# Substitutions in a nanobody against a Paenibacillus DUF3168 protein

The target was a DUF3168 domain-containing protein from an unclassified Paenibacillus, or possibly one domain of it. The site lay almost entirely on β-strands, where hydrophobic side chains sat among charged and polar ones.

Target sequence: MKAIMPTQTALYNFLKGNATLISKVKGVFDEVPQDQAFPYVVFGEFTSTPYKTFGRGGENVEAVIWVCSRYKGFKEAIDIGGVITELLDGDVDTKLTIAGYEHVMTKYKSAQTQRDNDGTTRYAILTFDILVQKQ

Starting nanobody: QVKLQESGGGLVQPGESLTLSCAVSVRLSSLAGMGWYRQAPGKQREMVASILGNGNTNYLDSVKGRFTVSRDNTKNTVKLQMNSLKPEDTAIYYCNAAELSGSDLLDYWGQGTQVTVSS

Computed backbone of the complex, before any changes:
């Protein structure tokens, strides 16, 4: 659990600092403000699992990221989700600055689309594994 | 499936050097890390050297300064340079790779290559 907050902070700073993503969304949030304009990105659940391989300890932080859209259809949510995936996927080494940890890799795990209960909001829900090693 | 093939083991005299090589079936950039382990008869397998996706290395204390792990992403190979070999370094050396799959680190192992340093 020790790596969750540093990792979320690093993800926030990285995504908010990216010009392509910021040009496509109205904000990136941990807590969505009241009456926030669409589309936007919000952090979902974070889960941490320790590992002890490689001679030093670390954590695998599983991060869920939601893209929220009111475009009619899934195109906008999927497009924004694709931008986030391209930025974070581990074959392109994305160097996050994570306080107290070395970033080892980020790997795309899964994505799904979803509608809210009334069908007006579209989601792309992305899951990434973020492997960190204690400094 | 990640496949690993070690080469370069053999019989040497104390103080001599060997280079182990490991051919990897996938791009090294897709792996969380790679390493070399060894197992002497009657002992548990121990990590000798590791190199992570970010390039960070770690070494068993008894081999620091003598062994160097490196990788070549173009050739999909990982090497262990072993200098100043001692009889205590005698073991089967295994190449290891760790892949993140479904939030789990999955280990893959080569067949092993024997290193024998005569006493």
């Amino acid at each position: 659990m020790k790596a969750i907050m540093p990792t979320q902070t690093a993800l926030y700073n990285f995504l908010k600092g990216n010009a392509t993503l910021i040009s496509k969304v109205k904000g990136v949030f941990d807590e969505v403000p009241q009456d926030q304009a669409f589309p936007y990105v919000v952090f979902g659940e974070f889960t941490s699992t320790p590992y002890k391989t490689f001679g030093r300890g670390g954590e695998n932080v599983e991060a869920v990221i939601w893209v929220c859209s009111r475009y009619k259809g899934f195109k906008e949510a999927i497009d924004i989700g694709g931008v986030i995936t391209e930025l974070l996927d581990g074959d392109v080494d994305t160097k996050l600055t994570i306080a107290g940890y070395e970033h080892v890799m980020t790997k795309y795990k899964s994505a799904q689309t979803q509608r809210d209960n009334d069908g007006t909001t579209r989601y792309a829900i992305l899951t990434f594994d973020i492997l960190v090693q204690k400094q | 499936q990640v496949k690993l093939q070690e080469s370069g083991g053999g019989l040497v005299q104390p103080g001599e050097s060997l280079t182990l090589s490991c051919a990897v079936s996938v791009r090294l950039s897709s792996l969380a890390g790679m390493g070399w382990y060894r197992q002497a008869p009657g002992k548990q397998r121990e990590m000798v050297a590791s190199i992570l996706g970010n390039g960070n290395t770690n070494y068993l204390d008894s081999v620091k300064g003598r062994f160097t792990v490196s990788r070549d992403n173009t050739k999909n190979t990982v090497k262990l340079q072993m200098n100043s070999l001692k009889p205590e370094d005698t073991a089967i050396y295994y190449c290891n790779a760790a892949e993140l799959s479904g939030s789990d680190l999955l280990d893959y192992w080569g067949q092993g290559t024997q290193v024998t340093v005569s006493s």

Residues are numbered sequentially along each chain, not by an antibody scheme. Every structure and effect here was computed, and none was confirmed by experiment. Each trial modified the best design so far, called the template.

## Trial 1: S30->L

S30->L in CDR1 was predicted to be equivalent to the starting template and was not kept. The serine only grazed target D91, M105 and K107, and leucine merely brushed the first two, so its extra hydrophobic surface apparently found little to cover.

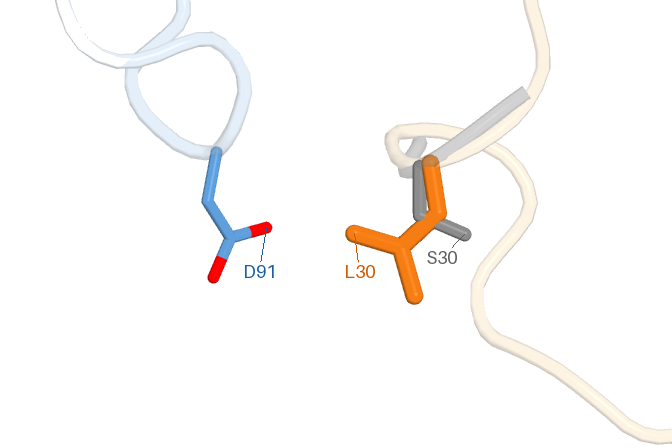
S30->L beside target D91, with the old side chain in gray, the new one in orange and the target's residues in blue. The close-ups each come from a single predicted structure, whose polar contacts are dashed; the text counts only contacts that most of the models share.

## Trial 2: L105->D

With L105->D introduced in CDR3, predicted affinity fell, and leucine stayed. It had rested against target Y51 and L131, whereas aspartate reached only Y51. Binder S103 also lost hydrogen bonds to target N60 and K109. A short, charged side chain probably suited these nonpolar neighbours poorly.

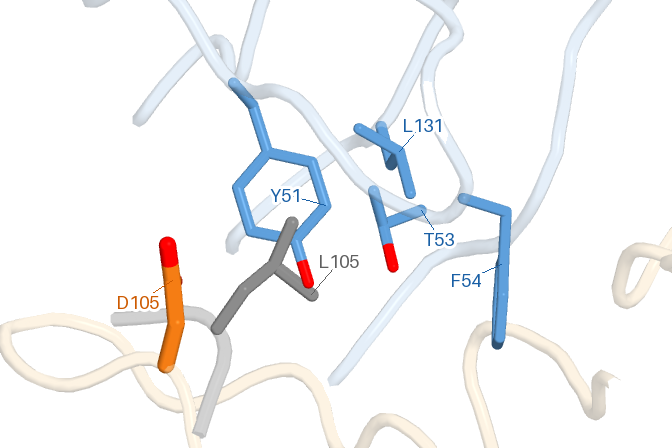
L105->D with target Y51, T53, F54 and L131.

## Trial 3: T57->E

Swapped into the template, T57->E did not alter predicted binding and was set aside. Neither side chain at this CDR2 position made lasting contact with the target. The adjacent binder N58 gained a hydrogen bond to target R56, without evident benefit.

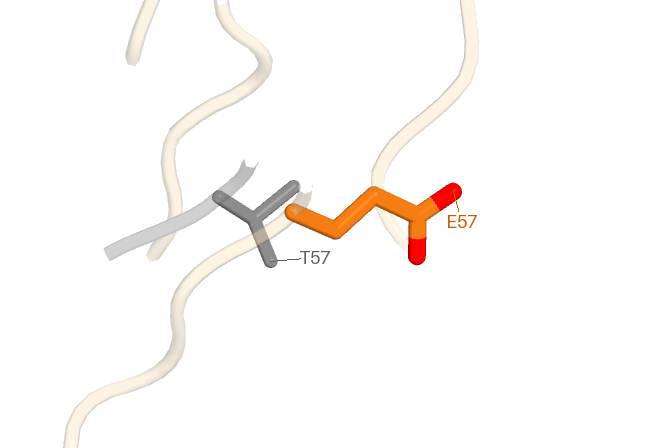
T57->E, with no target residue near enough to draw.

## Trial 4: N54->G

Against the template, N54->G in CDR2 was modelled as comparable and was not adopted. Asparagine had hydrogen-bonded to the backbone of target H103 and leaned on target V104, while glycine made only glancing contacts. New packing elsewhere, including binder Y37 against target F54, may have offset the loss.

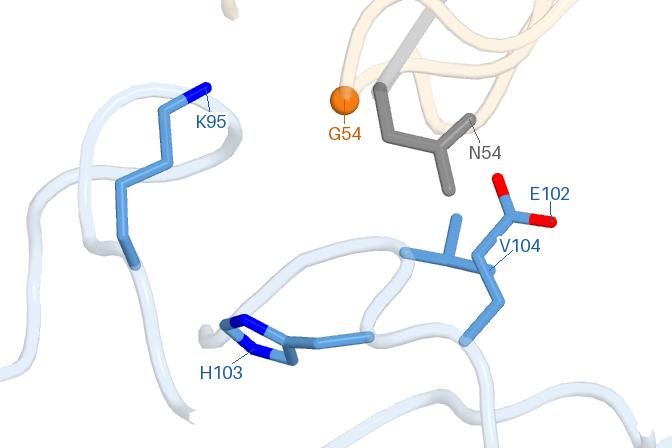
N54->G with target K95, E102, H103 and V104.

## Trial 5: G53->N

With G53->N in CDR2, computed affinity rose, and this design became the template. Glycine had scarcely reached target V104, but asparagine settled against both V104 and M105. No new hydrogen bond appeared, so the gain probably came from filling space over these hydrophobic residues.

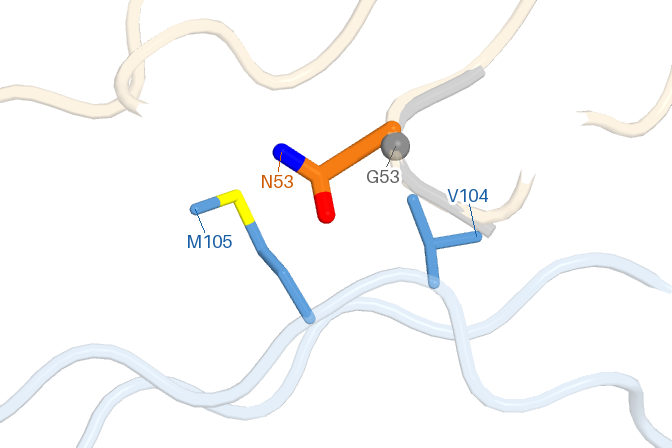
G53->N with target V104 and M105.

## Trial 6: S101->R

Placing S101->R in CDR3 left predicted binding unchanged, and the template stood. Arginine can form salt bridges at long reach, but like the serine it found no stable partner on the target.

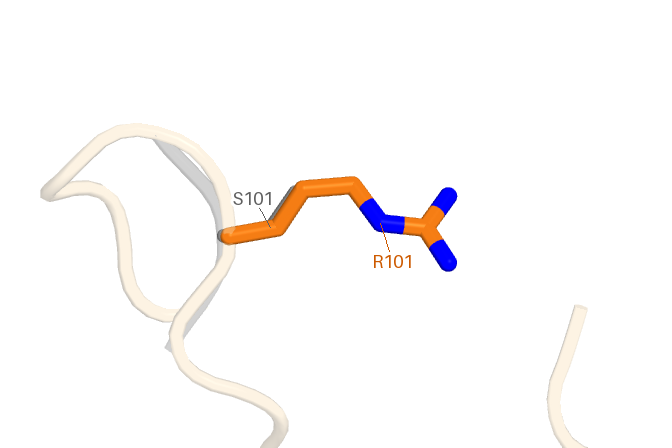
S101->R, with no target residue within drawing distance.

## Trial 7: L100->P

Compared with the template, L100->P in CDR3 was predicted to bind far more weakly and was rejected. Leucine had packed against target K107 and D129 while its backbone hydrogen-bonded to K107. Proline contacted target K107 and L131 but lost that bond, and binder S103 let go of target N60 and E62. Proline has no amide hydrogen and restricts the backbone, either of which could have spoiled the loop's fit against the strands.

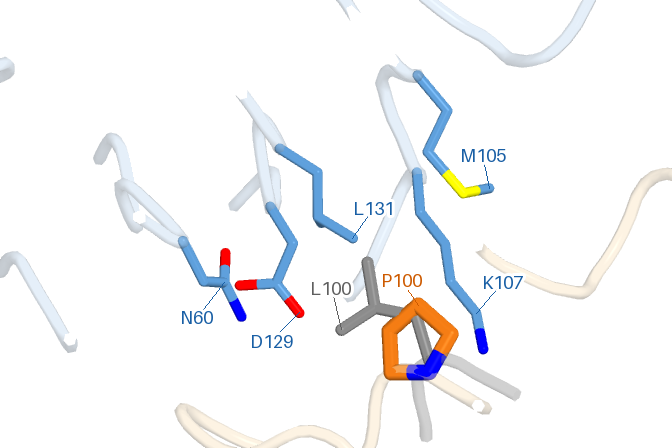
L100->P with target N60, M105, K107, D129 and L131.

## Trial 8: L31->Y

Once L31->Y was introduced in CDR1, modelled affinity dropped, so leucine was retained. Both residues only skimmed target M105, and the local contacts did not explain the result. Binder L105 lost its packing against target L131, which may point to an indirect effect of the bulkier ring.

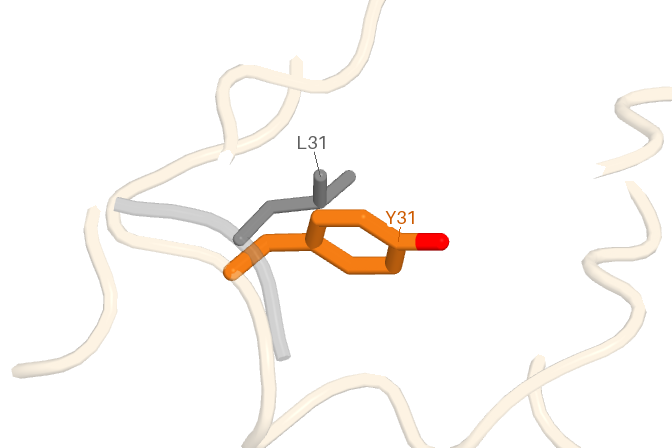
L31->Y, with no target residue close enough to show.

## Trial 9: L105->E

Swapped into the template, L105->E impaired predicted binding and was discarded. Glutamate kept the contact with target Y51 and added a hydrogen bond to target T53, but gave up target L131. Binder S50 and S103 also lost hydrogen bonds. Together with the aspartate result, this suggested that a carboxylate was unwelcome here at either length.

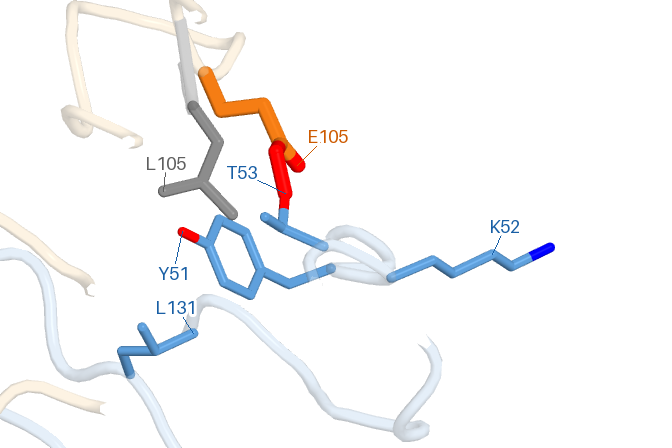
L105->E with target Y51, K52, T53 and L131.

## Trial 10: S103->N

S103->N in CDR3 came out weaker than the template in the prediction and was dropped. Serine had hydrogen-bonded to target N60 and D129 through its backbone, and to target E62, K109 and D129 through its hydroxyl. Asparagine kept only the bond to K109. A compact hydroxyl, able to donate and accept, seemed to fit this charged cluster better than a larger amide.

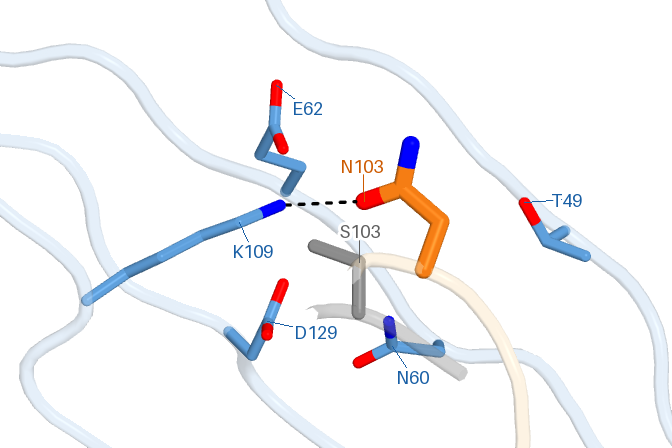
S103->N with target T49, N60, E62, K109 and D129.

## Trial 11: L100->G

With L100->G, predicted affinity fell sharply, and the template was unchanged. Glycine lost leucine's packing and its backbone hydrogen bond, leaving only a faint contact with target K107. The nanobody shifted, and its S50 and N58 lost hydrogen bonds to the backbone of target F54. Since rigid proline and flexible glycine were both so costly, leucine probably supplied both packing and a suitable backbone geometry.

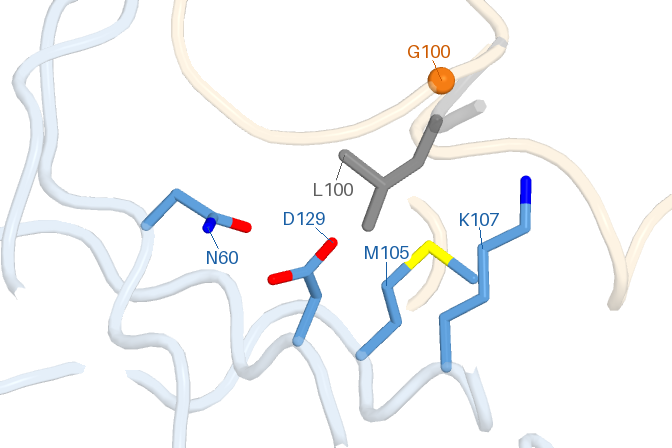
L100->G with target N60, M105, K107 and D129.

## Trial 12: L52->N

Putting L52->N into CDR2 made no real difference to computed binding, and it was not carried forward. Leucine had lain against target F54, V104 and Q133. Asparagine stayed on V104 and hydrogen-bonded to target E102 and Q133, while binder S50 and N58 lost their bonds to the target F54 backbone. It looked like an even trade.

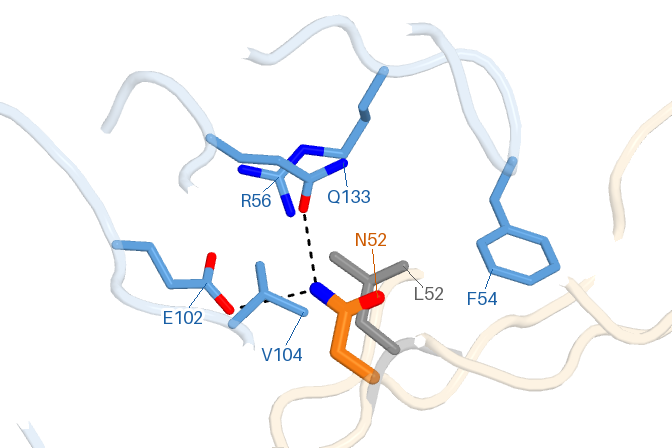
L52->N with target F54, R56, E102, V104 and Q133.

## Trial 13: A32->V

Relative to the template, A32->V in CDR1 was predicted to bind more strongly, and it joined G53->N in a new template. Alanine had fallen just short of packing against target F54, V104, M105 and L131, whereas valine engaged M105 and L131. Binder Y37 and N96 also closed onto target F54, although hydrogen bonds to its backbone were lost. Better filling of this hydrophobic patch likely outweighed that loss.

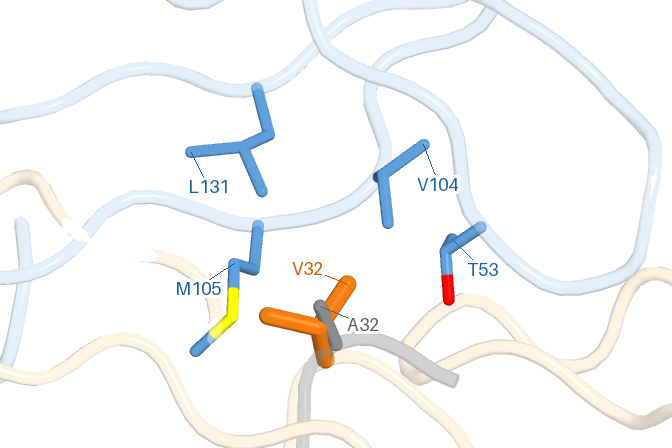
A32->V with target T53, V104, M105 and L131.

## Trial 14: G102->Y

With G102->Y in CDR3, expected affinity held steady, and glycine remained. It had sat at the fringe of target K109 and D129, and tyrosine only brushed K109. The ring apparently had room but no surface to settle on.

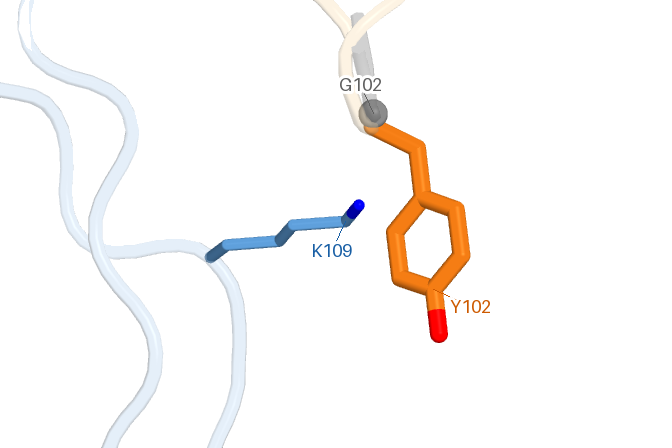
G102->Y with target K109.

## Trial 15: L105->I

Swapped into the template, L105->I left modelled binding about the same and was not kept. Leucine by now rested on target T53, and isoleucine lay against target Y51 instead. Set beside the acidic substitutions, this suggested that nonpolar character mattered more than exact shape.

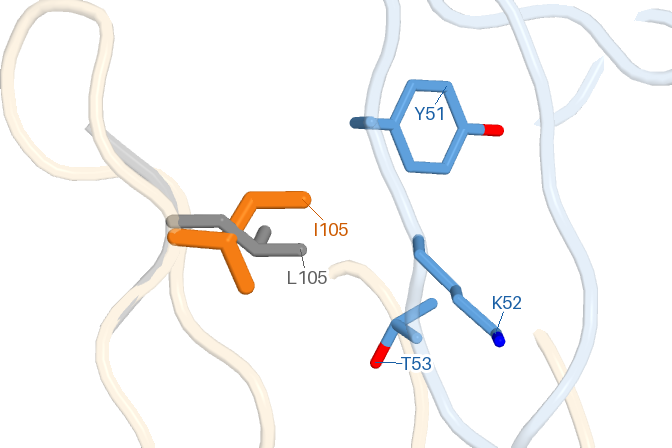
L105->I with target Y51, K52 and T53.

## Trial 16: S30->K

S30->K was predicted to match the template, so serine stayed. It had been in marginal contact with target M105 and K107, and lysine only grazed M105. Binder L105 slipped off target T53 at no evident cost. Like leucine earlier, lysine seemed to find nothing useful within reach.

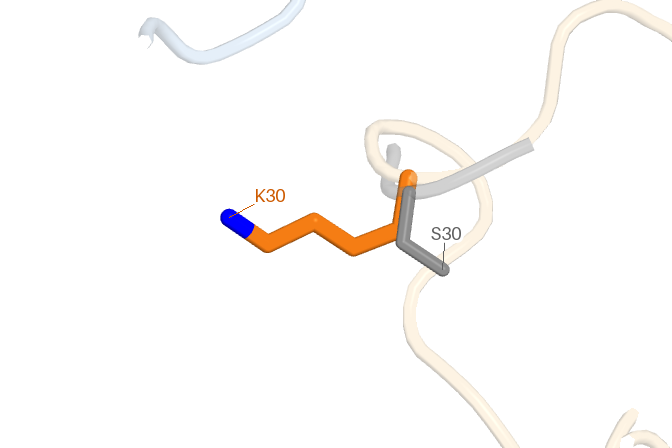
S30->K, with no target residue near enough to appear.

## The final design

The best design carried A32->V/G53->N. It was predicted to bind far better than the starting nanobody, and its interface was modelled with confidence.

Final sequence: QVKLQESGGGLVQPGESLTLSCAVSVRLSSLVGMGWYRQAPGKQREMVASILNNGNTNYLDSVKGRFTVSRDNTKNTVKLQMNSLKPEDTAIYYCNAAELSGSDLLDYWGQGTQVTVSS

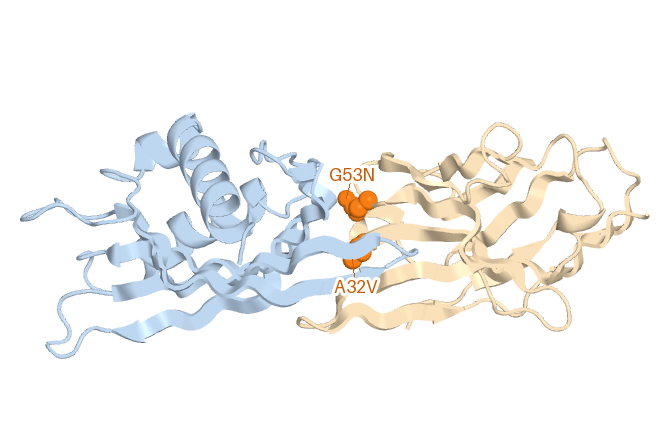
The final complex, with the target in pale blue, the binder in pale orange and the side chains of A32->V/G53->N as orange spheres.

## What this target wants from a binder

The predictions favored close packing over the hydrophobic patch of target F54, V104, M105 and L131. Both gains came from modestly enlarging small binder residues already at its edge, giving valine at 32 and asparagine at 53. In the final model, target F54 was surrounded by binder Y37 and M47 from the framework, together with S50, L52, N96 and A98.

In the binder's CDR3, the predictions favored leucine at 100 with its backbone bonded to target K107, a small hydroxyl at 103 facing target K109 and D129, and an aliphatic residue at 105. They disfavored proline or glycine at binder position 100 most strongly, and also asparagine at 103, acids at 105 and tyrosine at 31. Binder positions 52 and 54 tolerated an exchange of contacts, while larger side chains at 30, 57, 101 and 102 brought no predicted gain.